The binder covered a patch of β-sheet on its target, a VOC domain-containing protein from Actinomycetes. The patch offered an exposed strand edge and a group of hydrophobic side chains bordered by acidic ones. The binder, an 82-residue miniprotein, met it mainly with its first helix and fourth strand.

Target sequence: MDELFAGIAVADFPRALEWYRRLFGRDPDVVAHDREVLWQVSGTGWVFVVEDAVRAGRGLVAVSVPDLDGLLRDLAARSIRSGPVTREGEDARKAVVPDPEGNSIAFIEVAGA

Starting binder sequence: RRARRRALIFASLPRLKAAAREIARRVTDDGAQVDFDVQIGDEPARINATVTRRPDRVTVDFDIRLGGDRFNLEFNFPRPRR

Here is the predicted structure of the unmutated complex.
């Protein structure tokens, strides 16, 4: 296995595209067609957003980050509010960001990685 | 089949993005086109790449012909703003 492509289904693609641009702070790295876009979030990991009304709003994707507090400040500056920071055992902190349709994007900081 | 070919293009995205990035770096003229071939799975693909240069980004559009099917991918590379 070489690459991971994690899918987020949305019903309102234009609104979701604008929201995910703000979440990631940049345009999609790849536009596959009018209703599917991709960001490369790590060397081998991709998140894609696709119009699929049947699956919309039921997604859960987690991404590890080196600086959770810095990420949350950047999100706030782009008008994105996270849920509260919680502890995950002794070594990790997590914040969950809901998109407008109820998909969850979790950001996890692991100490000593 | 088209679905299988699309899946193979998806699997090739890291390689295709790298090719698009090199084209974006090398080709300086807005609207320039580059033709080249790649292997996608067991099939040759013909790609016509079109470079669009904006103040804030460079876009490389791949028109991919793979067998009897045609696929489009747009790659976006940010540029520093002044």
């Amino acid at each position: 296995m070489d690459e991971l492509f994690a899918g987020i289904a949305v019903a309102d693609f234009p609104r979701a595209l604008e929201w995910y641009r703000r979440l990631f702070g940049r345009d999609p790295d790849v536009v596959a067609h009018d209703r599917e876009v991709l960001w490369q979030v790590s060397g081998t990991g991709w998140v894609f957003v696709v119009e699929d009304a049947v699956r919309a709003g039921r997604g859960l994707v987690a991404v590890s980050v080196p600086d959770l507090d810095g990420l949350l400040r950047d999100l706030a500056a782009r008008s994105i509010r996270s849920g509260p920071v919680t502890r995950e055992g002794e070594d990790a902190r997590k914040a969950v960001v809901p998109d407008p349709e109820g998909n969850s994007i979790a950001f996890i900081e692991v100490a000593g990685a | 089949r088209r679905a299988r070919r699309r899946a193979l293009i998806f699997a090739s995205l890291p390689r295709l993005k790298a090719a698009a990035r090199e084209i974006a770096r090398r080709v300086t003229d807005d609207g320039a086109q580059v033709d080249f071939d790649v292997q996608i799975g067991d099939e040759p693909a013909r790609i016509n790449a079109t470079v669009t240069r904006r103040p804030d980004r460079v876009t490389v559009d791949f028109d991919i012909r793979l067998g009897g099917d045609r696929f489009n991918l747009e790659f976006n590379f940010p540029r520093p703003r002044r």

All structures and binding changes here were computed by a prediction model, and none was measured in the lab. Each design was made from, and compared with, the best one so far, called the working design.

## Design 1: position 10

The edit p.Phe10Ile was predicted to make a tighter binder than the starting sequence. In the first helix, Phe10 had rested against the target's Phe5, Glu36 and Leu38. The smaller Ile10 touched only Phe5, while binder Leu13 gained contact with Leu38, so repacking may have helped. Binder Asp56 also came near the like-charged target Asp27. The edit was kept.

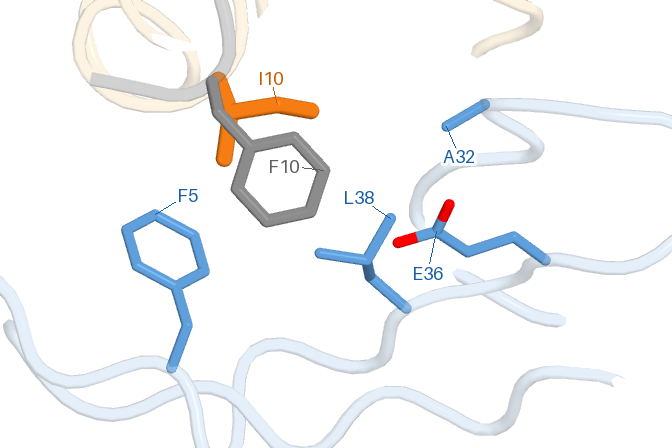
Close-up of p.Phe10Ile, with the old side chain gray, the new one orange, and target Phe5, Ala32, Glu36 and Leu38 blue. In every panel, a dashed line is a polar contact in that particular model; the text goes by what most predictions agree on, which may be fewer bonds.

## Design 2: position 74

Compared with the working design, p.Glu74Lys was predicted to preserve affinity. Both residues, on the fourth strand, lay against target Val31 and hydrogen-bonded to it backbone to backbone, a bond that needs no particular side-chain charge. Binder Asp56 was no longer close to target Asp27, without evident benefit. Glu74 stayed.

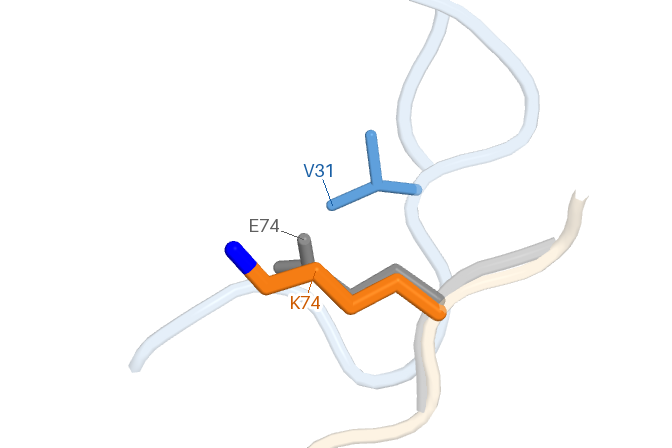
The edit p.Glu74Lys beside target Val31.

## Design 3: position 14

In silico, p.Pro14Ser raised affinity. Pro14, in the first helix, had leaned on target Glu3 and Trp46, whereas Ser14 hydrogen-bonded to both and to target Gln40. Serine has a hydroxyl and a backbone NH, both of which proline lacks, and probably suited these polar groups better. Ser14 joined the working design.

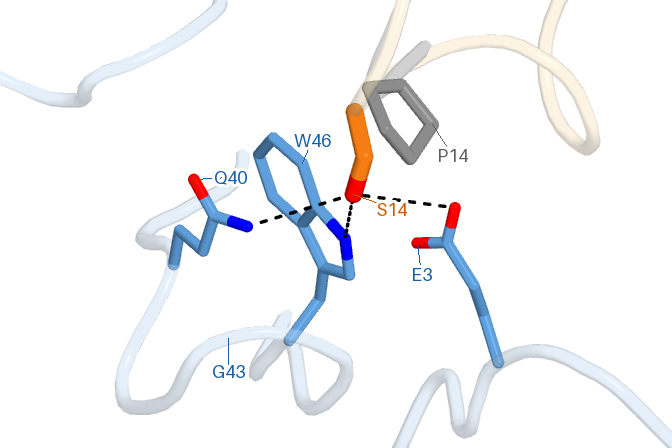
The edit p.Pro14Ser with target Glu3, Gln40, Gly43 and Trp46.

## Design 4: position 13

Variant p.Leu13Gln gave a large predicted loss of affinity. Leu13 had reached from the helix into the hydrophobic cluster of target Val30, Leu38 and Trp46. With glutamine, the binder could not be placed reliably. Burying a polar amide among those side chains was probably too costly, and Leu13 was retained.

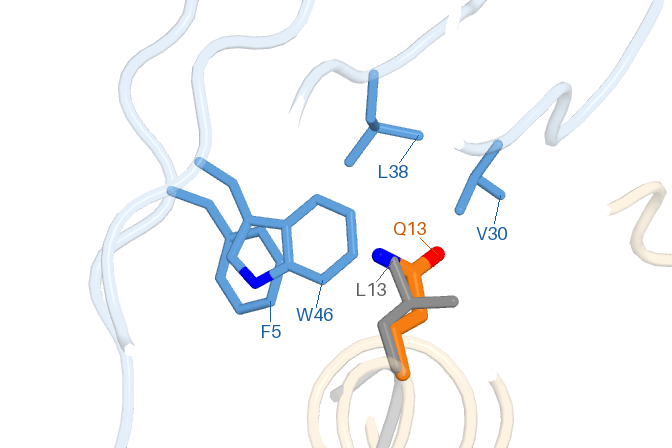
The edit p.Leu13Gln among target Phe5, Val30, Leu38 and Trp46.

## Design 5: positions 11, 14, 74 and 75

The variant combining p.Ala11Leu, p.Ser14Glu, p.Glu74Arg and p.Phe75Tyr lost much of its predicted affinity. Ala11 had grazed target Glu3, Ser14 had supplied hydrogen bonds, and Glu74 and Phe75 had contacted target Val31 and Val30, respectively. No dependable binding mode emerged. Glu14 might have repelled target Glu3, but this design could not separate the edits. All were dropped.

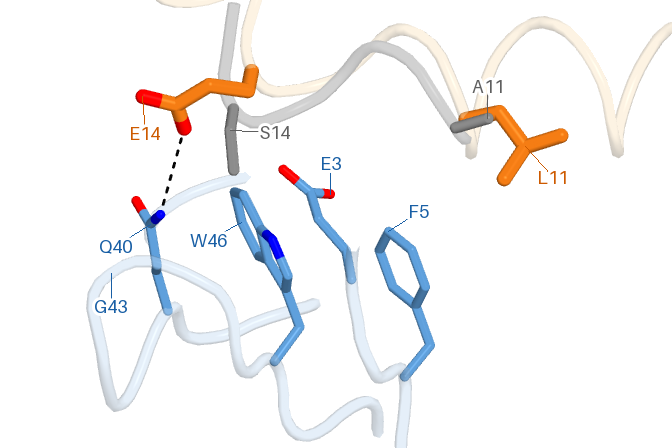
The edits p.Ser14Glu and p.Ala11Leu near target Glu3, Phe5, Gln40 and Trp46.

## Design 6: position 15

The edit p.Arg15Lys left predicted binding neither tighter nor looser. Neither side chain at this helix position made lasting contact with the target, and the positive charge was conserved. Arg15 remained.

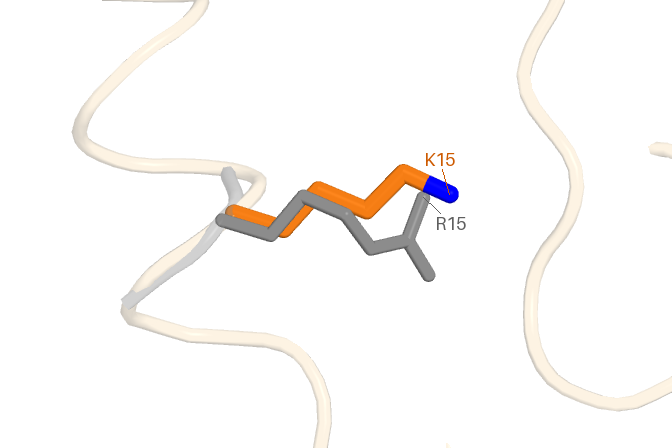
The edit p.Arg15Lys, with no target residue near enough to draw.

## Design 7: position 74

Tried again, on a working design that now contained Ser14, p.Glu74Lys was predicted to leave affinity about the same. The backbone bond and packing with target Val31 again survived the charge reversal. The edit was not adopted here.

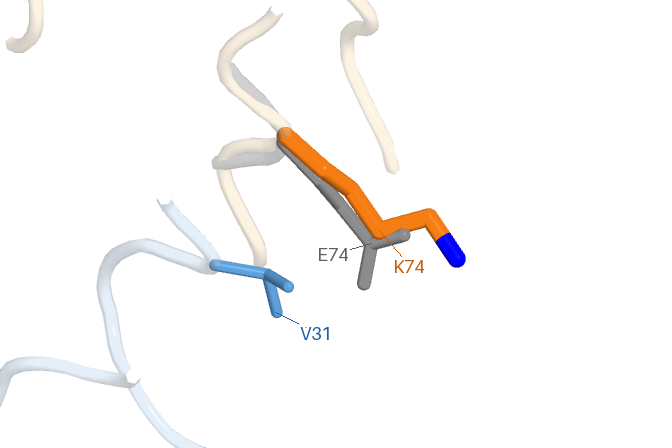
The edit p.Glu74Lys next to target Val31.

## Design 8: positions 1, 63, 73 and 74

Together, p.Arg1Ser, p.Asp63Ala, p.Leu73Phe and p.Glu74Lys increased affinity in silico. Binder positions 1, in a loop, and 63, on the third strand, had no stable target contacts before or after. Phe73 sat against target Ala32 as Leu73 had, and Lys74 kept the contacts with target Val31.

The contacts therefore did not explain the gain. Lys74 alone had appeared neutral, and the other edits were never isolated, so none could be credited individually. All four were carried forward.

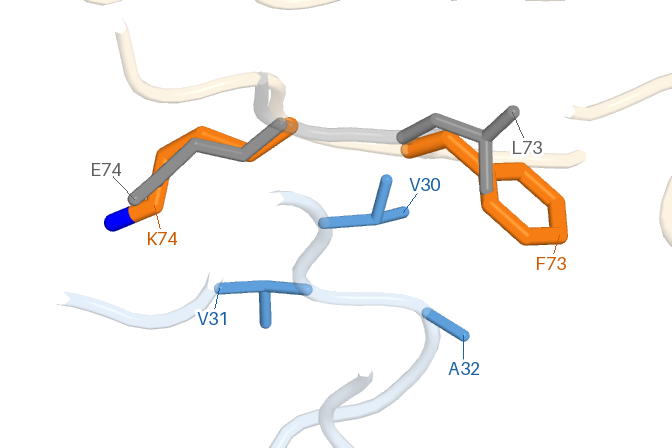
The edits p.Glu74Lys and p.Leu73Phe along target Val30, Val31 and Ala32.

## Design 9: position 6

For p.Arg6Ala, the prediction was a loss of affinity. Arg6, early in the helix, had formed a salt bridge with target Glu36. Alanine, short and uncharged, made no steady contact, suggesting that the ion pair had contributed. Arg6 was kept.

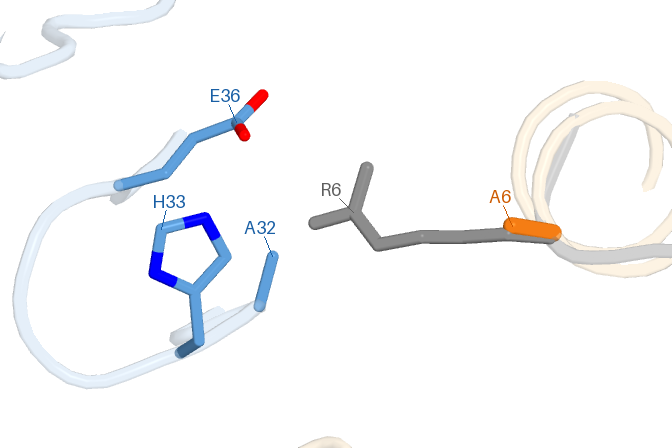
The edit p.Arg6Ala near target Ala32, His33 and Glu36.

## Design 10: position 6

The p.Arg6Leu variant lost affinity in the model. Leucine also gave up the salt bridge to target Glu36 and found no lasting contact in its place. Since extra hydrophobic bulk did not compensate, arginine's charge and reach seemed to be what counted. Arg6 again stayed.

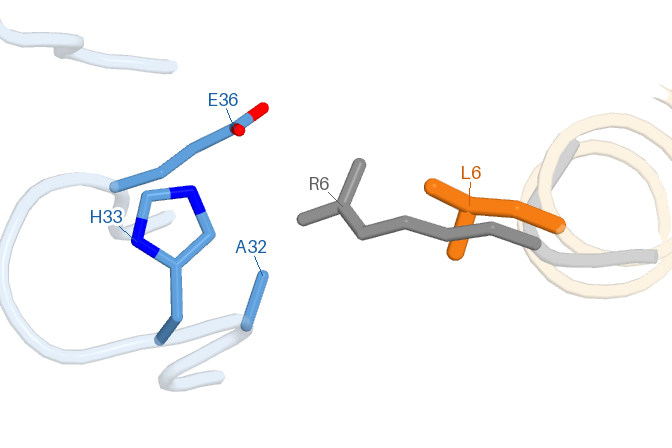
The edit p.Arg6Leu near target Ala32, His33 and Glu36.

## Design 11: position 74

The edit p.Lys74Leu was expected to make the binder neither tighter nor looser than the working design. Leu74 kept both the backbone bond and the packing with target Val31. Acidic, basic and hydrophobic residues had now fared alike here, as befits a position acting mainly through its backbone. Lys74 remained.

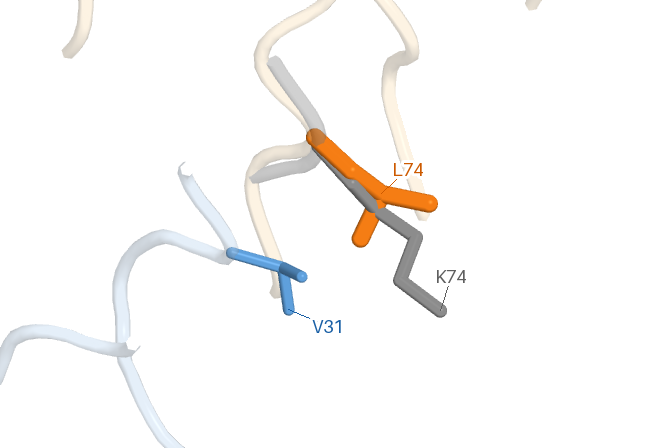
The edit p.Lys74Leu beside target Val31.

## Design 12: position 72

Relative to the working design, p.Asn72Ser was predicted to preserve affinity. Both side chains, on the fourth strand, only brushed target Val31 and Ala32, so there was apparently little to lose by shortening this one. Asn72 was left in place.

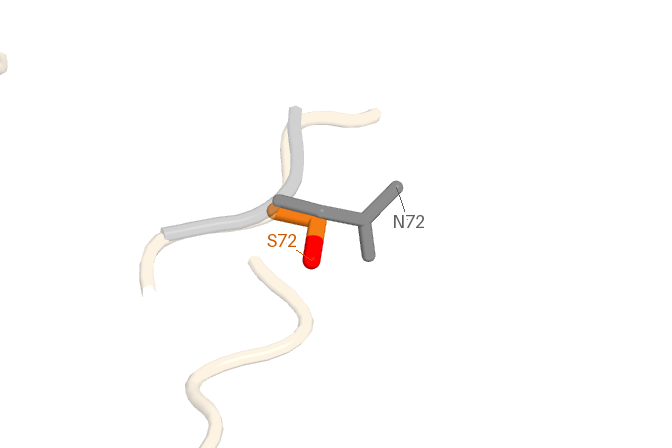
The edit p.Asn72Ser, with no target residue close enough to be shown.

## Design 13: position 13

In silico, p.Leu13His sharply lowered affinity. Where leucine had nestled among target Val30, Leu38 and Trp46, histidine left the binder without a credible placement. Its ring, like glutamine's amide, carries polar atoms that this hydrophobic cluster probably could not satisfy. Leu13 was retained.

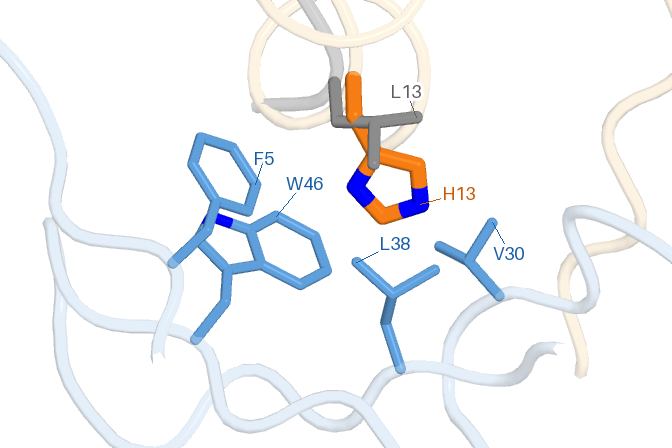
The edit p.Leu13His, laid onto the earlier design's pose, with target Phe5, Val30, Leu38 and Trp46.

## Design 14: position 76

Variant p.Asn76Phe brought a predicted drop in affinity. On the fourth strand, Asn76 had touched target Asp27, hydrogen-bonded to the backbone of Pro28 and paired its own backbone with Asp29. Phe76 kept the Asp27 and Asp29 contacts and added packing on target Val31, but lost the Pro28 bond. That bond seemed worth more than the added packing, and Asn76 stayed.

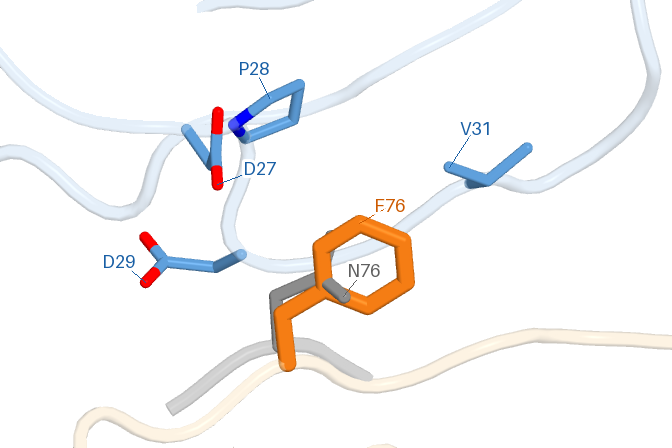
The edit p.Asn76Phe with target Asp27, Pro28, Asp29 and Val31.

## Design 15: position 75

The p.Phe75Tyr variant lost a great deal of predicted affinity. Both rings packed against target Val30, and binder Ser14 even gained a hydrogen bond to target Trp46, so the contacts did not account for the loss. The added hydroxyl may have been buried without room or a partner. This edit might also have been enough to undermine design 5. Phe75 was kept.

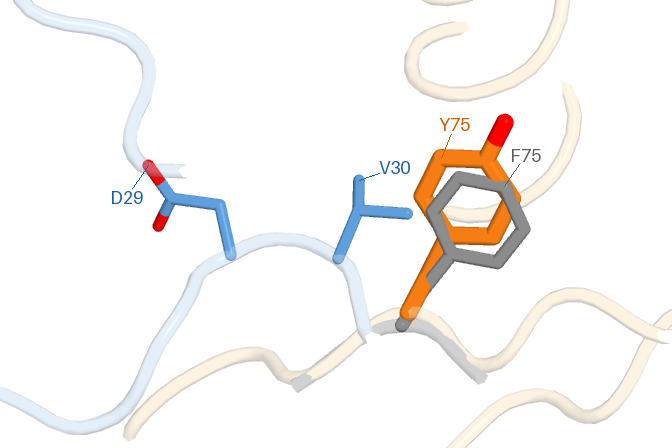
The edit p.Phe75Tyr beside target Asp29 and Val30.

## Design 16: position 10

The reversion p.Ile10Phe left modelled binding about as tight as before. Phe10 kept the contact with target Phe5 and took over Leu38 from binder Leu13, which now touched Phe5. Binder Leu13 and Ser14 also gained backbone hydrogen bonds with target Glu3. Isoleucine's earlier advantage thus seemed to depend on the surrounding sequence. Ile10 remained.

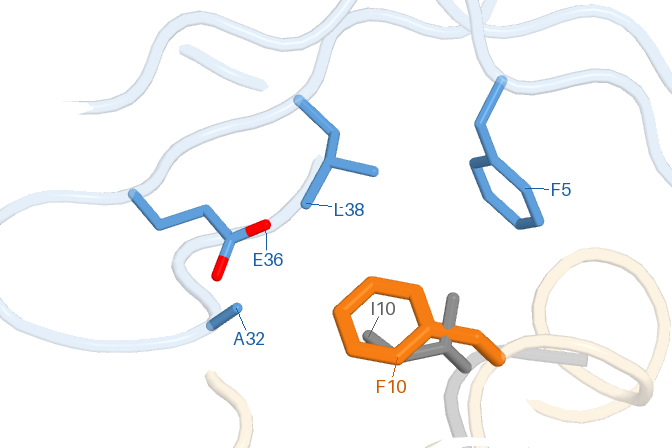
The edit p.Ile10Phe with target Phe5, Ala32, Glu36 and Leu38.

## Design 17: position 17

Compared with the working design, p.Lys17Ser was predicted to reduce affinity greatly. From the helix, Lys17 had lain against target Asp29, formed a salt bridge with it and hydrogen-bonded to Gln40. Ser17 merely skimmed target Gln40 and Trp46. Binder Ser14 also traded its Gln40 bond for one to Trp46, and binder Leu13 picked up target Phe5. Lysine's length and charge appeared to anchor this polar network, and it was retained.

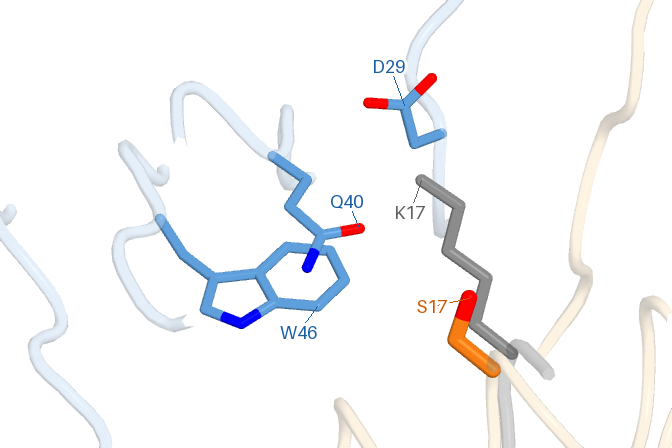
The edit p.Lys17Ser with target Asp29, Gln40 and Trp46.

## Design 18: position 76

In silico, p.Asn76Gly weakened binding. Glycine kept the backbone pairing with target Asp29 but lost the Asp27 contact and the Pro28 hydrogen bond. Its flexibility may also have loosened the strand, but the missing Pro28 bond, shared with Phe76, offered a common explanation. Asn76 stayed.

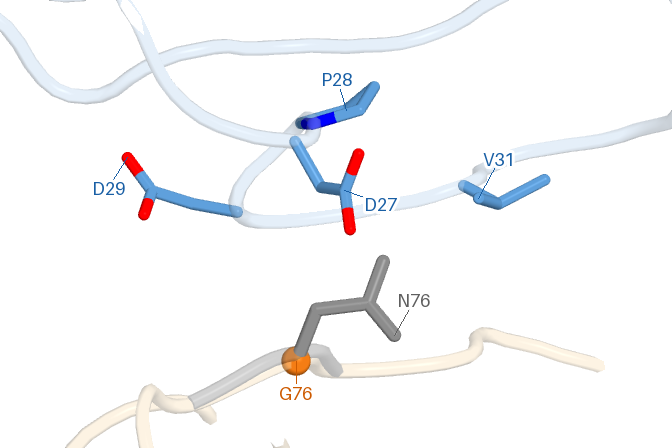
The edit p.Asn76Gly with target Asp27, Pro28, Asp29 and Val31.

## Design 19: position 57

Variant p.Arg57Ser came out about level in predicted affinity. Arg57, on the third strand, had formed a salt bridge with target Asp27, while serine made no persistent contact. An ion pair at the rim of an interface competes with water, which may explain why this one added little. The edit was not adopted.

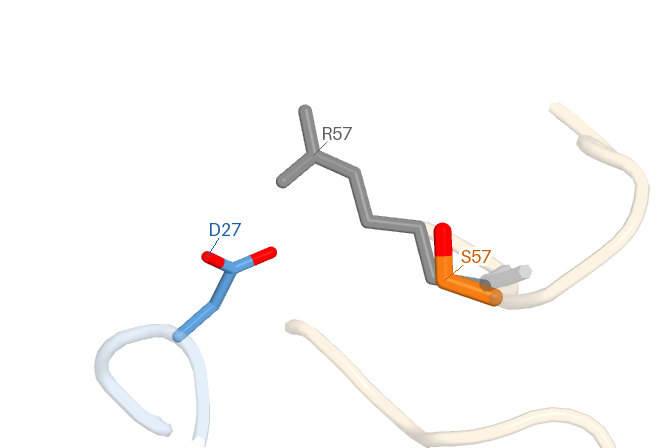
The edit p.Arg57Ser near target Asp27.

## The final design and what the target favored

The best design overall was design 8, carrying p.Arg1Ser, p.Phe10Ile, p.Pro14Ser, p.Asp63Ala, p.Leu73Phe and p.Glu74Lys. Its interface was modelled with confidence, and it was predicted to bind far better than the starting binder.

Final binder sequence: SRARRRALIIASLSRLKAAAREIARRVTDDGAQVDFDVQIGDEPARINATVTRRPDRVTVDFAIRLGGDRFNFKFNFPRPRR

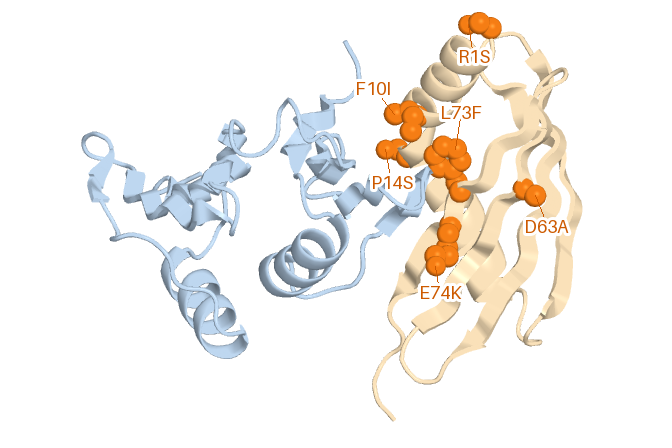
The whole final complex, with the target pale blue, the binder pale orange and the side chains that differ from the start as orange spheres.

The predictions favored a hydrophobic center, with binder Leu13 against target Val30, Leu38 and Trp46, and binder Phe75 against Val30. Binder position 10, facing target Phe5, accepted isoleucine or phenylalanine in the later background.

Around that center, they favored specific polar partners. Long, positive side chains suited binder positions 17 and 6, with Lys17 reaching target Asp29 and Gln40, and Arg6 reaching target Glu36. Serine was preferred to proline at binder position 14, near target Glu3 and Gln40. On the fourth strand, binder positions 74 and 76 paired with the backbones of target Val31 and Asp29, and position 76 did best with asparagine, which also bonded to target Pro28. Binder positions 15, 57, 72 and 74 tolerated the substitutions tried.

Above all, the predictions argued against polar side chains at binder position 13, an added hydroxyl at 75 and a short, uncharged residue at 17, followed by giving up Arg6 or Asn76.